The starting design is an antibody Fv, made of heavy-chain and light-chain variable domains, directed at a DUF5615 domain-containing protein from Chloroflexota.

Target sequence: MIIVDENLHDQHILEAISAWYPGQVASVVTLRPGTVIKDEAIPALLLQAVQPTFVTIKVTDFWKKAPPHSGYCIIAVALSKERAREVPDLLRRFFRLPAFKTQALRMGKTIRLAPNRIRYYESDRCVQSLPWPG

Starting design: VH: EVKLVESGGGLVQPGGSLRLACATSGFSFSDFQMSWVRQPPGKALEWLGFIRFKFLGDTTEYSASVKGRFTISRDNSQSSLYLQMNTLRAEDSATYYCARDGSISIKASEYWGQGTLVTVSA VL: DIVMTQSPSSLAVSAGEKVTMNCKSSQSLFDSRLKTLQLAWYQQKPGQSPKLLIYWSSSRVSGVPDRFTGSGSGTDFALTISSVQAEDLAVYYCKQSFSPHTFGGGTKLEIK

A model of the two together, with the target as the first chain:
Amino acid sequence: MIIVDENLHDQHILEAISAWYPGQVASVVTLRPGTVIKDEAIPALLLQAVQPTFVTIKVTDFWKKAPPHSGYCIIAVALSKERAREVPDLLRRFFRLPAFKTQALRMGKTIRLAPNRIRYYESDRCVQSLPWPG
Amino acid sequence: EVKLVESGGGLVQPGGSLRLACATSGFSFSDFQMSWVRQPPGKALEWLGFIRFKFLGDTTEYSASVKGRFTISRDNSQSSLYLQMNTLRAEDSATYYCARDGSISIKASEYWGQGTLVTVSA
Amino acid sequence: DIVMTQSPSSLAVSAGEKVTMNCKSSQSLFDSRLKTLQLAWYQQKPGQSPKLLIYWSSSRVSGVPDRFTGSGSGTDFALTISSVQAEDLAVYYCKQSFSPHTFGGGTKLEIK
């Protein structure tokens, strides 16, 4: 399951992810309609799903702040709100990488995803850096 | 590939009961809302109800025509959807389809089974 | 319940002609929380299960030919086939996705 934050709750973004992702695509808006979910409550929400990947453009709120947990993955996409429609293609390219290809492989990771660079950490909070291949 | 196969249709007397099953494969069943739709011979499609997915508590909604008589359930460990039909009437005679609904944002039925025929006659 | 009214109930056209069929809802189908129109179009060929063509009023499912166009908003919706082909012989249903969901009565398209 891919869950996007409220800033990515847009028909074009959701359609573009659904075009290549075979699993469920939801947003915090669709999972909790009429409710504003605080960022600190997101980890608890994610634990209600099975192996979710949460996608946000709120890098400063999630990168190095969210607790690592084997029950979810968090991807903080380093793009401005005005570039939010580029997120689906960047995710598609990221999901093709062998280390992140399946939902099981992504669990426990917090990822900072940028057009030029990939960084992530796990329970040890030791940041790893990975170049984009090719 | 996504696959849905209905079974359990047949001939039943008025007032009787019947349990339909929908066996699924090729997707993470517990992550998707599932629907039942019927079509009487030569008539329009009629939505019967749905069952939400695991995150939303597998809760159900029903059309007024079947509420209180039909029960939708799912077994997420067996990737199977069920329709329990009680107090059957002649007007319940139809082909019954199971369908996998799309992403929660789309809310349309993307994949359909081939249907199973239910005939209610004296 | 939201009532869905389709018109015409049937029509017959020659191959290559443009057809438009209509679907009207008893209330707006815009979901302000999802920011989407909760209207879909289904095609049912003789002896077959329904097939989703269009969701969100105008979004075409992958693999559906581009001659199929959905349009409309609020309460008034249309499905247009720009150049009808023999394989388009079917009944076309609209459906709204507010609970309880409801289908229209269908539009039967025949090819002369």

All structures and binding effects described here are computed, not measured. Residues are numbered sequentially along each chain, rather than by an antibody convention.

Heavy-chain D31, F32 and F53 gather around target M1, G23 and Q24, while heavy-chain F55 rests on a largely nonpolar patch formed by target L31, L45, Q48 and A49. Heavy-chain I104 lies against target A26 and T30, and its backbone, like that of heavy-chain D31, hydrogen-bonds to target Q24. Light-chain R33 meets target P33, light-chain L34 target H9 and T30, and light-chain W56 target Q11 and E15. This is the first working design, against which variants are compared until one replaces it.

## Heavy-chain G102N

Predicted binding under heavy-chain G102N is severely impaired. The CDR-H3 glycine only grazes target Q24, and with asparagine the complex cannot be placed reliably. The loop may need glycine's small size or backbone freedom.

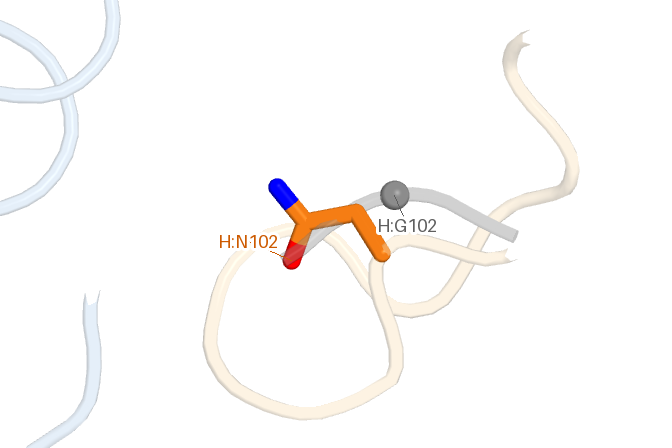
Heavy-chain G102N, with the old side chain gray and the new one orange; target residues, blue in the close-ups, are too distant to be drawn here. In every panel, a dashed line is a polar contact in that particular model; the discussion ignores those that don't recur across predictions.

## Light-chain S59I

Taken on its own, light-chain S59I is predicted to disfavor binding strongly. The CDR-L2 serine sits at the edge of target Q11 and E15, and the variant has no dependable pose. A nonpolar side chain may suit these polar neighbors poorly in this arrangement, but such faint contacts hardly explain the loss.

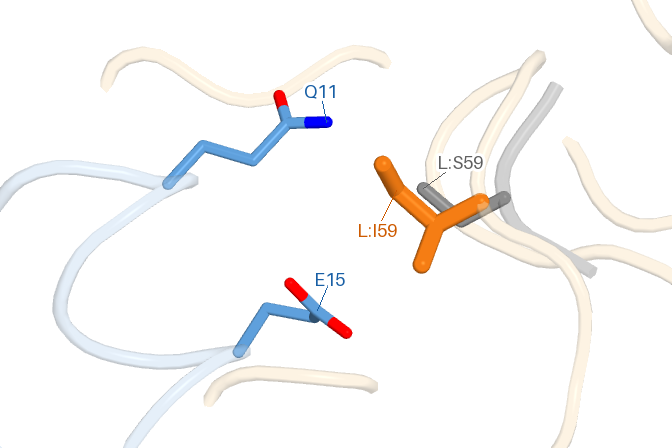
Light-chain S59I beside target Q11 and E15.

## Heavy-chain F32W

The modelled interaction of the heavy-chain F32W variant keeps about the strength of the working design. Tryptophan covers target G23 and Q24 as phenylalanine does. This CDR-H1 site apparently has room for a larger ring but gains nothing from it, and phenylalanine stays.

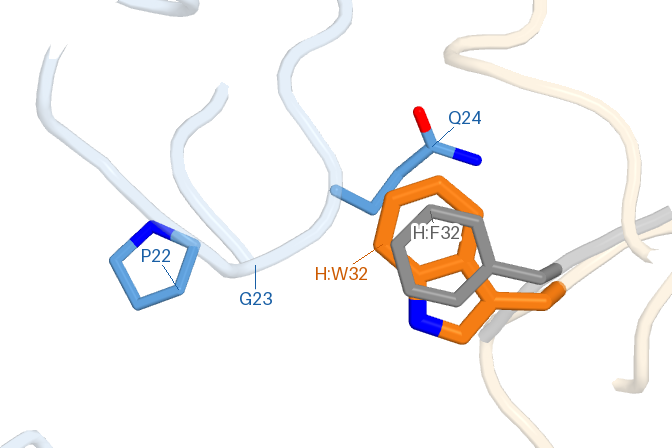
Heavy-chain F32W with target P22, G23 and Q24.

## Heavy-chain F55G+S103W+S105V

Heavy-chain F55G+S103W+S105V greatly reduces predicted binding, and no credible complex emerges. Glycine removes the CDR-H2 ring from the patch around target L31 and L45. In CDR-H3, bulkier groups replace serines that lightly touch target S18, Q24 and V25 (position 103) and L14, V25 and T30 (position 105). Lost packing and crowding are both plausible, and the substitutions cannot be judged separately.

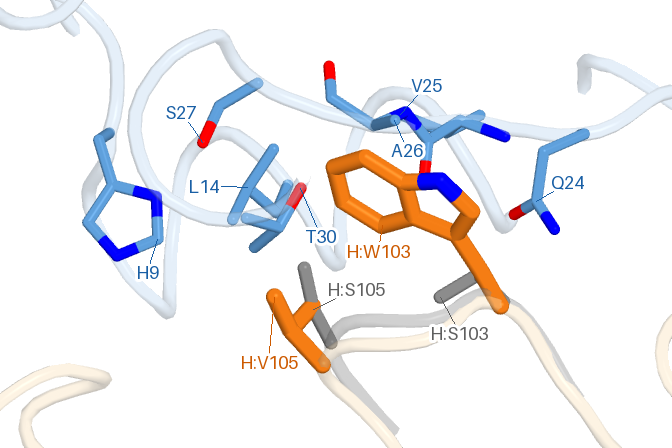
Heavy-chain S103W and S105V, laid onto the earlier design's pose, near target L14, Q24, V25 and T30.

## Heavy-chain I104V

Against the working design, heavy-chain I104V is predicted to give a far poorer binder. Isoleucine lies against target A26 and T30 while its backbone bonds to Q24; with valine, the pose becomes uncertain. Valine is just one carbon smaller, which suggests that the side chain's full reach helps seat CDR-H3.

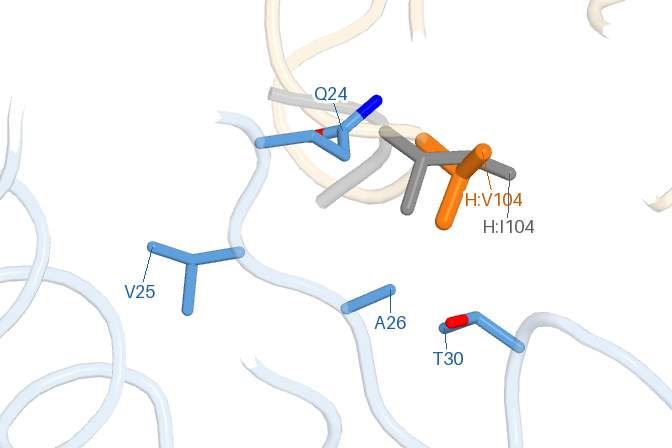
Heavy-chain I104V among target Q24, V25, A26 and T30.

## Light-chain L34T

With light-chain L34T, the working design is predicted to be outperformed. Threonine preserves leucine's backbone hydrogen bond to target H9 and its contact with T30, while heavy-chain F55 picks up target R32. The smaller CDR-L1 residue may let the Fv settle differently, although its own contacts do not explain the gain. The variant becomes the working design.

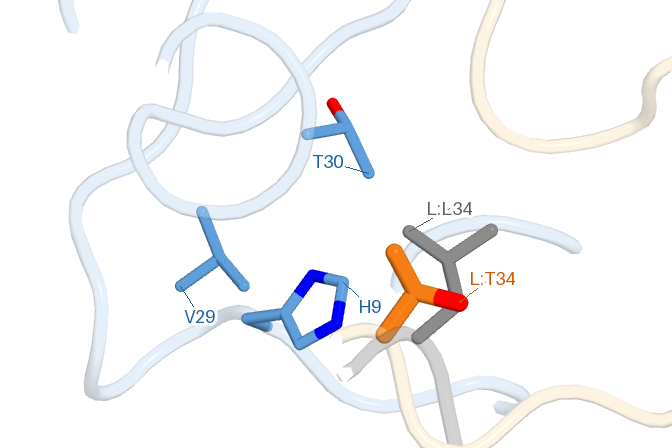
Light-chain L34T near target H9, V29 and T30.

## Heavy-chain S28Y

Predicted binding under heavy-chain S28Y is greatly improved. The CDR-H1 serine has no lasting contact, whereas tyrosine lies against target Y21, P22, G23 and Q103 and forms a backbone-to-backbone hydrogen bond with P22. Aromatic rings pair well with proline and with the exposed backbone at glycine, which probably anchors this loop.

The pose also shifts. Heavy-chain D31 now contacts target Q24 more fully and hydrogen-bonds to the backbone of M1 and Q24. Heavy-chain I104 leaves target A26, and light-chain T34 leaves H9 and T30. S28Y is carried forward alongside light-chain L34T.

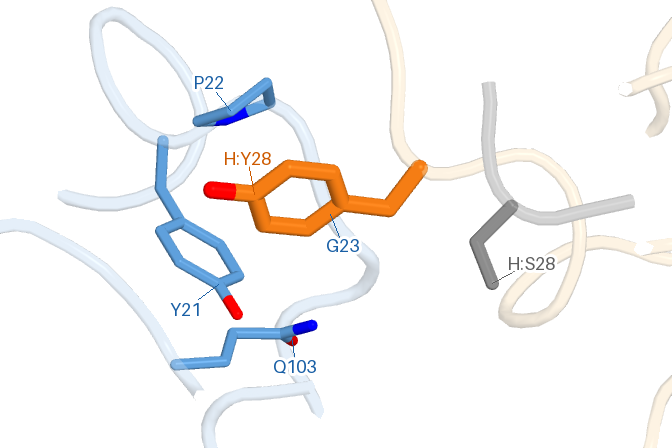
Heavy-chain S28Y against target Y21, P22, G23 and Q103.

## Light-chain T34I

By itself, light-chain T34I is expected to disfavor binding strongly. Threonine, by now resting on target P33, gives way to an isoleucine that meets E15 in a shifted pose. Heavy-chain Y28 loses target Y21 and P22, including the backbone bond. The cost therefore seems to lie in disturbing the heavy-chain anchor, and threonine is retained.

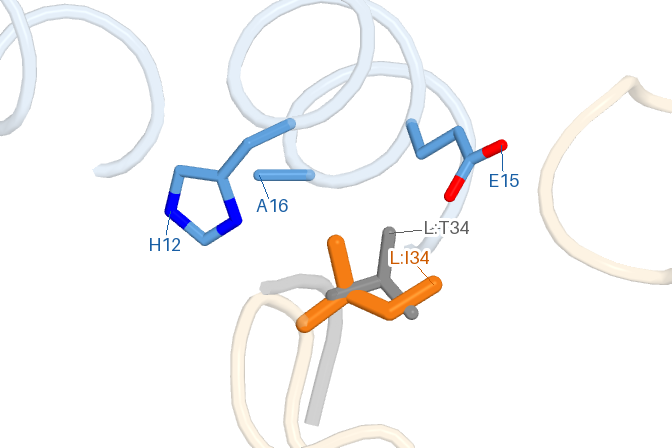
Light-chain T34I, with the old binder laid onto the new pose, near target H12, E15 and A16.

## Heavy-chain Y28H

The modelled interaction of the heavy-chain Y28H variant loses much of the working design's strength. Histidine keeps only target Q103, giving up Y21, P22, G23 and the backbone bond, and heavy-chain S105 loses target T30. The smaller, more polar ring is probably unable to cover the same surface.

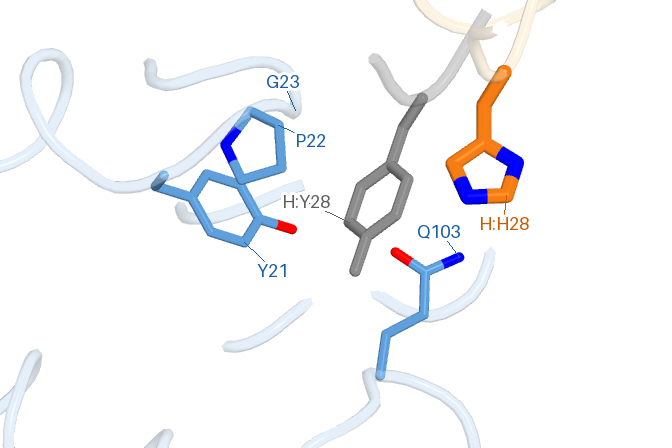
Heavy-chain Y28H with target Y21, P22, G23 and Q103.

## Heavy-chain F32Y

The predicted effect of heavy-chain F32Y is a steep reduction in binding. The ring on target G23 and Q24 gains only a hydroxyl, yet no reliable pose remains. Since tryptophan was tolerated, albeit before the pose shifted, an unsatisfied or clashing hydroxyl is a likelier cause than overall bulk.

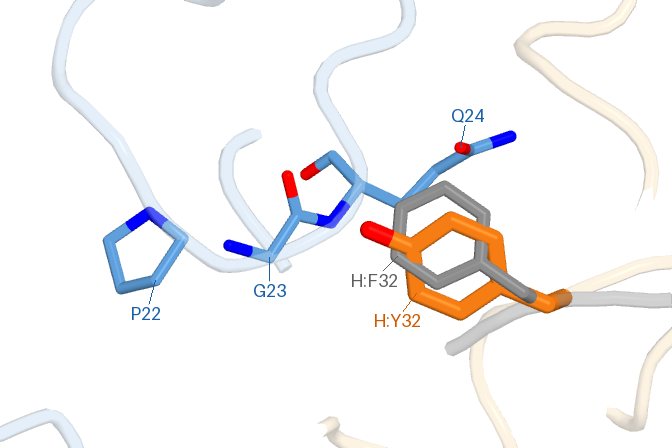
Heavy-chain F32Y beside target P22, G23 and Q24.

## Light-chain R33K

Against the working design, light-chain R33K is predicted to leave binding essentially unchanged. Arginine rests on target P33, whereas lysine, also long and positive, merely brushes P33 and G34. Close packing here appears to contribute little, and arginine stays.

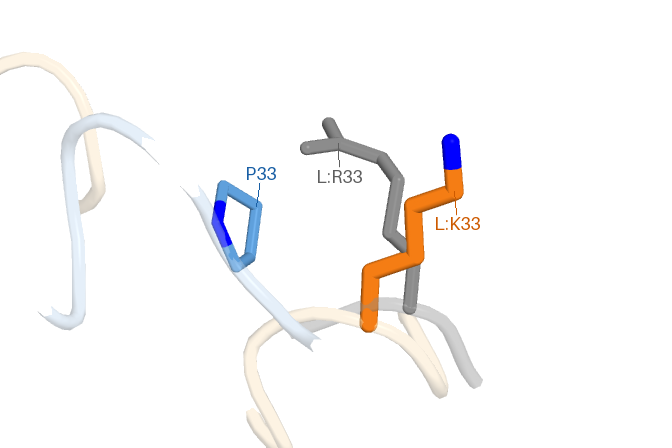
Light-chain R33K next to target P33.

## Heavy-chain Y28W

If heavy-chain Y28W is made, the working design is expected to remain by far the better binder. Tyrosine's contacts with target Y21, P22, G23 and Q103 give way to a complex that cannot be modelled with confidence. With histidine also disfavored, the site seems to select for tyrosine's shape, and perhaps its hydroxyl, beyond aromatic character alone.

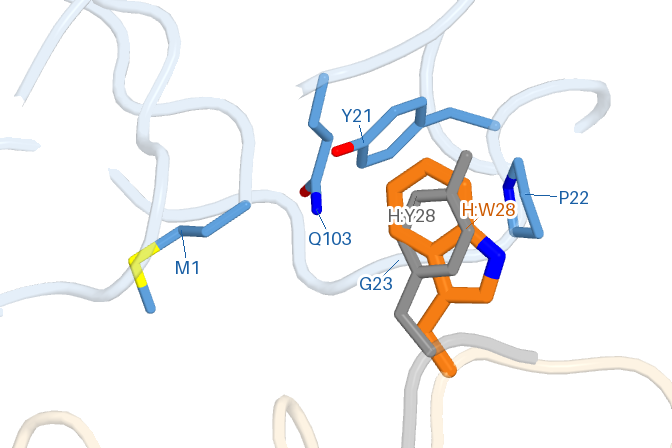
Heavy-chain Y28W among target M1, Y21, P22, G23 and Q103.

## Heavy-chain F27L+I104Q with light-chain R33F

Predicted binding under heavy-chain F27L+I104Q with light-chain R33F is severely impaired, leaving no trustworthy pose. Heavy-chain F27 only skims target P22, heavy-chain I104 now lies on T30 and L31, and light-chain R33 meets P33. A polar glutamine in place of isoleucine is a reasonable suspect, given the sensitivity to valine, but no substitution is isolated.

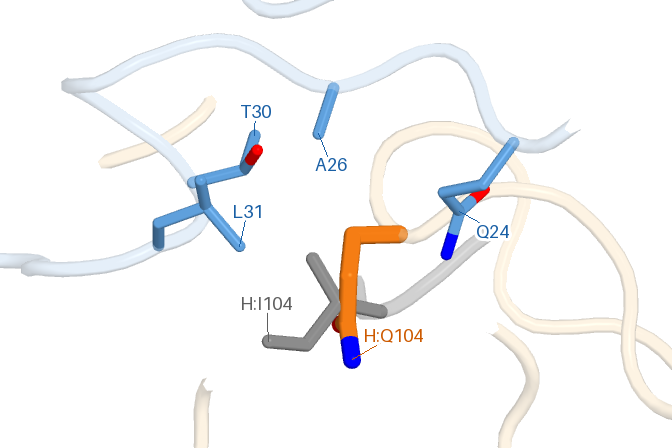
Heavy-chain I104Q near target Q24, A26, T30 and L31.

## Heavy-chain D31N

On its own, heavy-chain D31N is predicted to disfavor binding heavily. Aspartate hydrogen-bonds to the backbone of target M1 and Q24, while the asparagine variant finds no convincing placement. The two residues are similar in size, so the negative charge, or having both oxygens available as acceptors, probably matters.

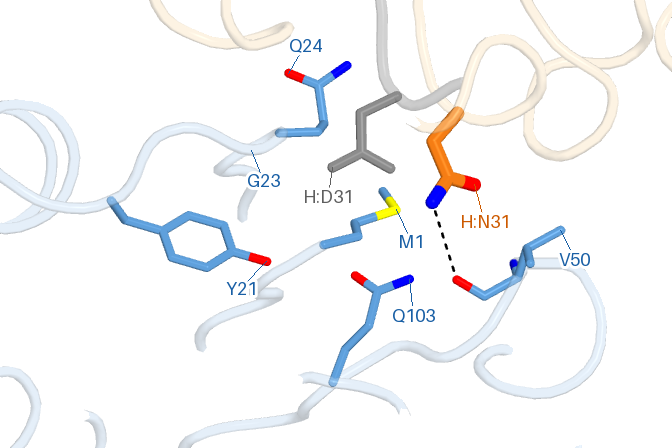
Heavy-chain D31N with target M1, Q24 and their neighbors.

## Heavy-chain D31E

The modelled interaction of the heavy-chain D31E variant loses strength against the working design, though less than with asparagine. Glutamate keeps aspartate's contacts with target M1 and Q24, and light-chain S59 gains a hydrogen bond to target Q11. However, heavy-chain I104 loses target L31 and its backbone bond to Q24. The carboxylate seems to preserve local bonding while the extra length unsettles CDR-H3, and aspartate stays.

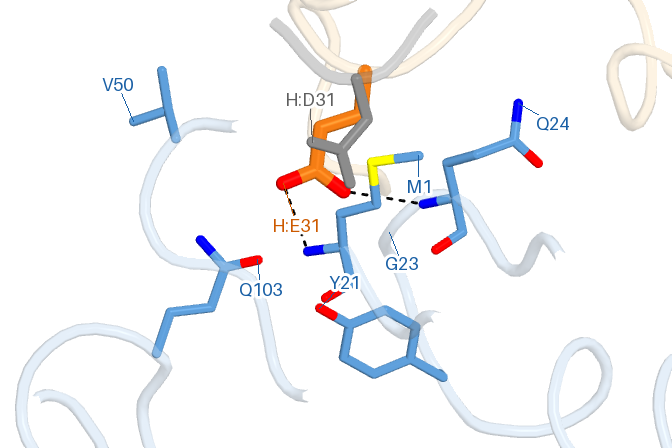
Heavy-chain D31E with target M1, Q24 and their neighbors.

## Heavy-chain L56F with light-chain T34I+S59I

Heavy-chain L56F with light-chain T34I+S59I improves predicted binding, and all three substitutions are kept. Heavy-chain L56 has no stable contact, but phenylalanine reaches target L31, a nonpolar partner already used by heavy-chain F55. Light-chain I34 touches target P33 more lightly than threonine does, and light-chain I59 just reaches Q11, which serine does not steadily contact.

The new ring is a plausible source of the gain, but it is never tested alone. Both isoleucines were strongly disfavored as single substitutions, so their effects appear to depend on the surrounding design.

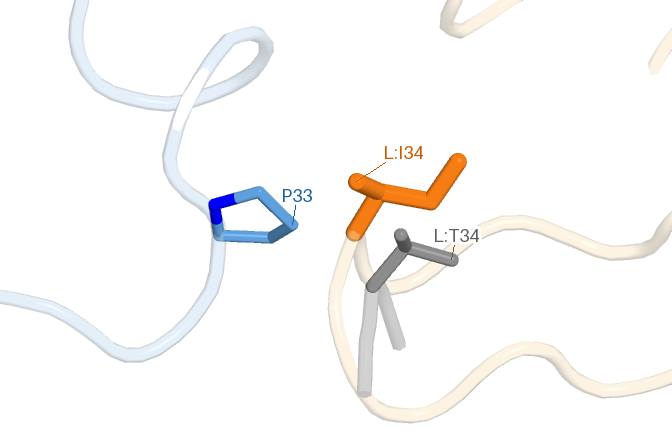
Light-chain T34I beside target P33.

## The resulting design

This last variant is the best overall, with a confidently modelled interface and far better predicted binding than the start. It carries heavy-chain S28Y+L56F and light-chain L34I+S59I.

Final design: VH: EVKLVESGGGLVQPGGSLRLACATSGFYFSDFQMSWVRQPPGKALEWLGFIRFKFFGDTTEYSASVKGRFTISRDNSQSSLYLQMNTLRAEDSATYYCARDGSISIKASEYWGQGTLVTVSA VL: DIVMTQSPSSLAVSAGEKVTMNCKSSQSLFDSRIKTLQLAWYQQKPGQSPKLLIYWSSIRVSGVPDRFTGSGSGTDFALTISSVQAEDLAVYYCKQSFSPHTFGGGTKLEIK

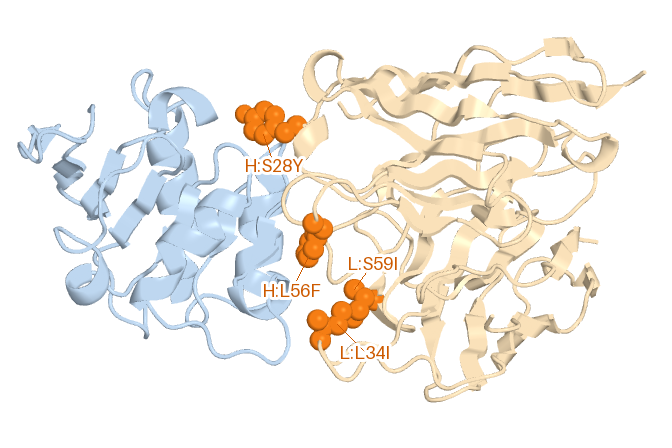
The whole final complex, with the target pale blue, the binder pale orange and side chains that differ from the start as orange spheres.

The predictions favor an interface carried by the heavy chain. Around target M1, Y21 to Q24 and Q103, they favor tyrosine at heavy-chain 28, a short carboxylate at 31 and a hydroxyl-free aromatic ring at 32. The favored design also sets heavy-chain F53 on target M1 and Q24, K54 on V50, and F55 and F56 on the nonpolar patch around L31, although these are not tested singly. In CDR-H3, glycine is preferred at 102 and isoleucine at 104, next to target Q24 and T30.

The light chain is more peripheral, accepting arginine or lysine at 33, while its positions 34 and 59 need to be judged in context. The predictions advise against shifting the pose away from target P22 and against several apparently conservative heavy-chain substitutions: histidine or tryptophan at 28, asparagine or glutamate at 31, tyrosine at 32 and valine at 104.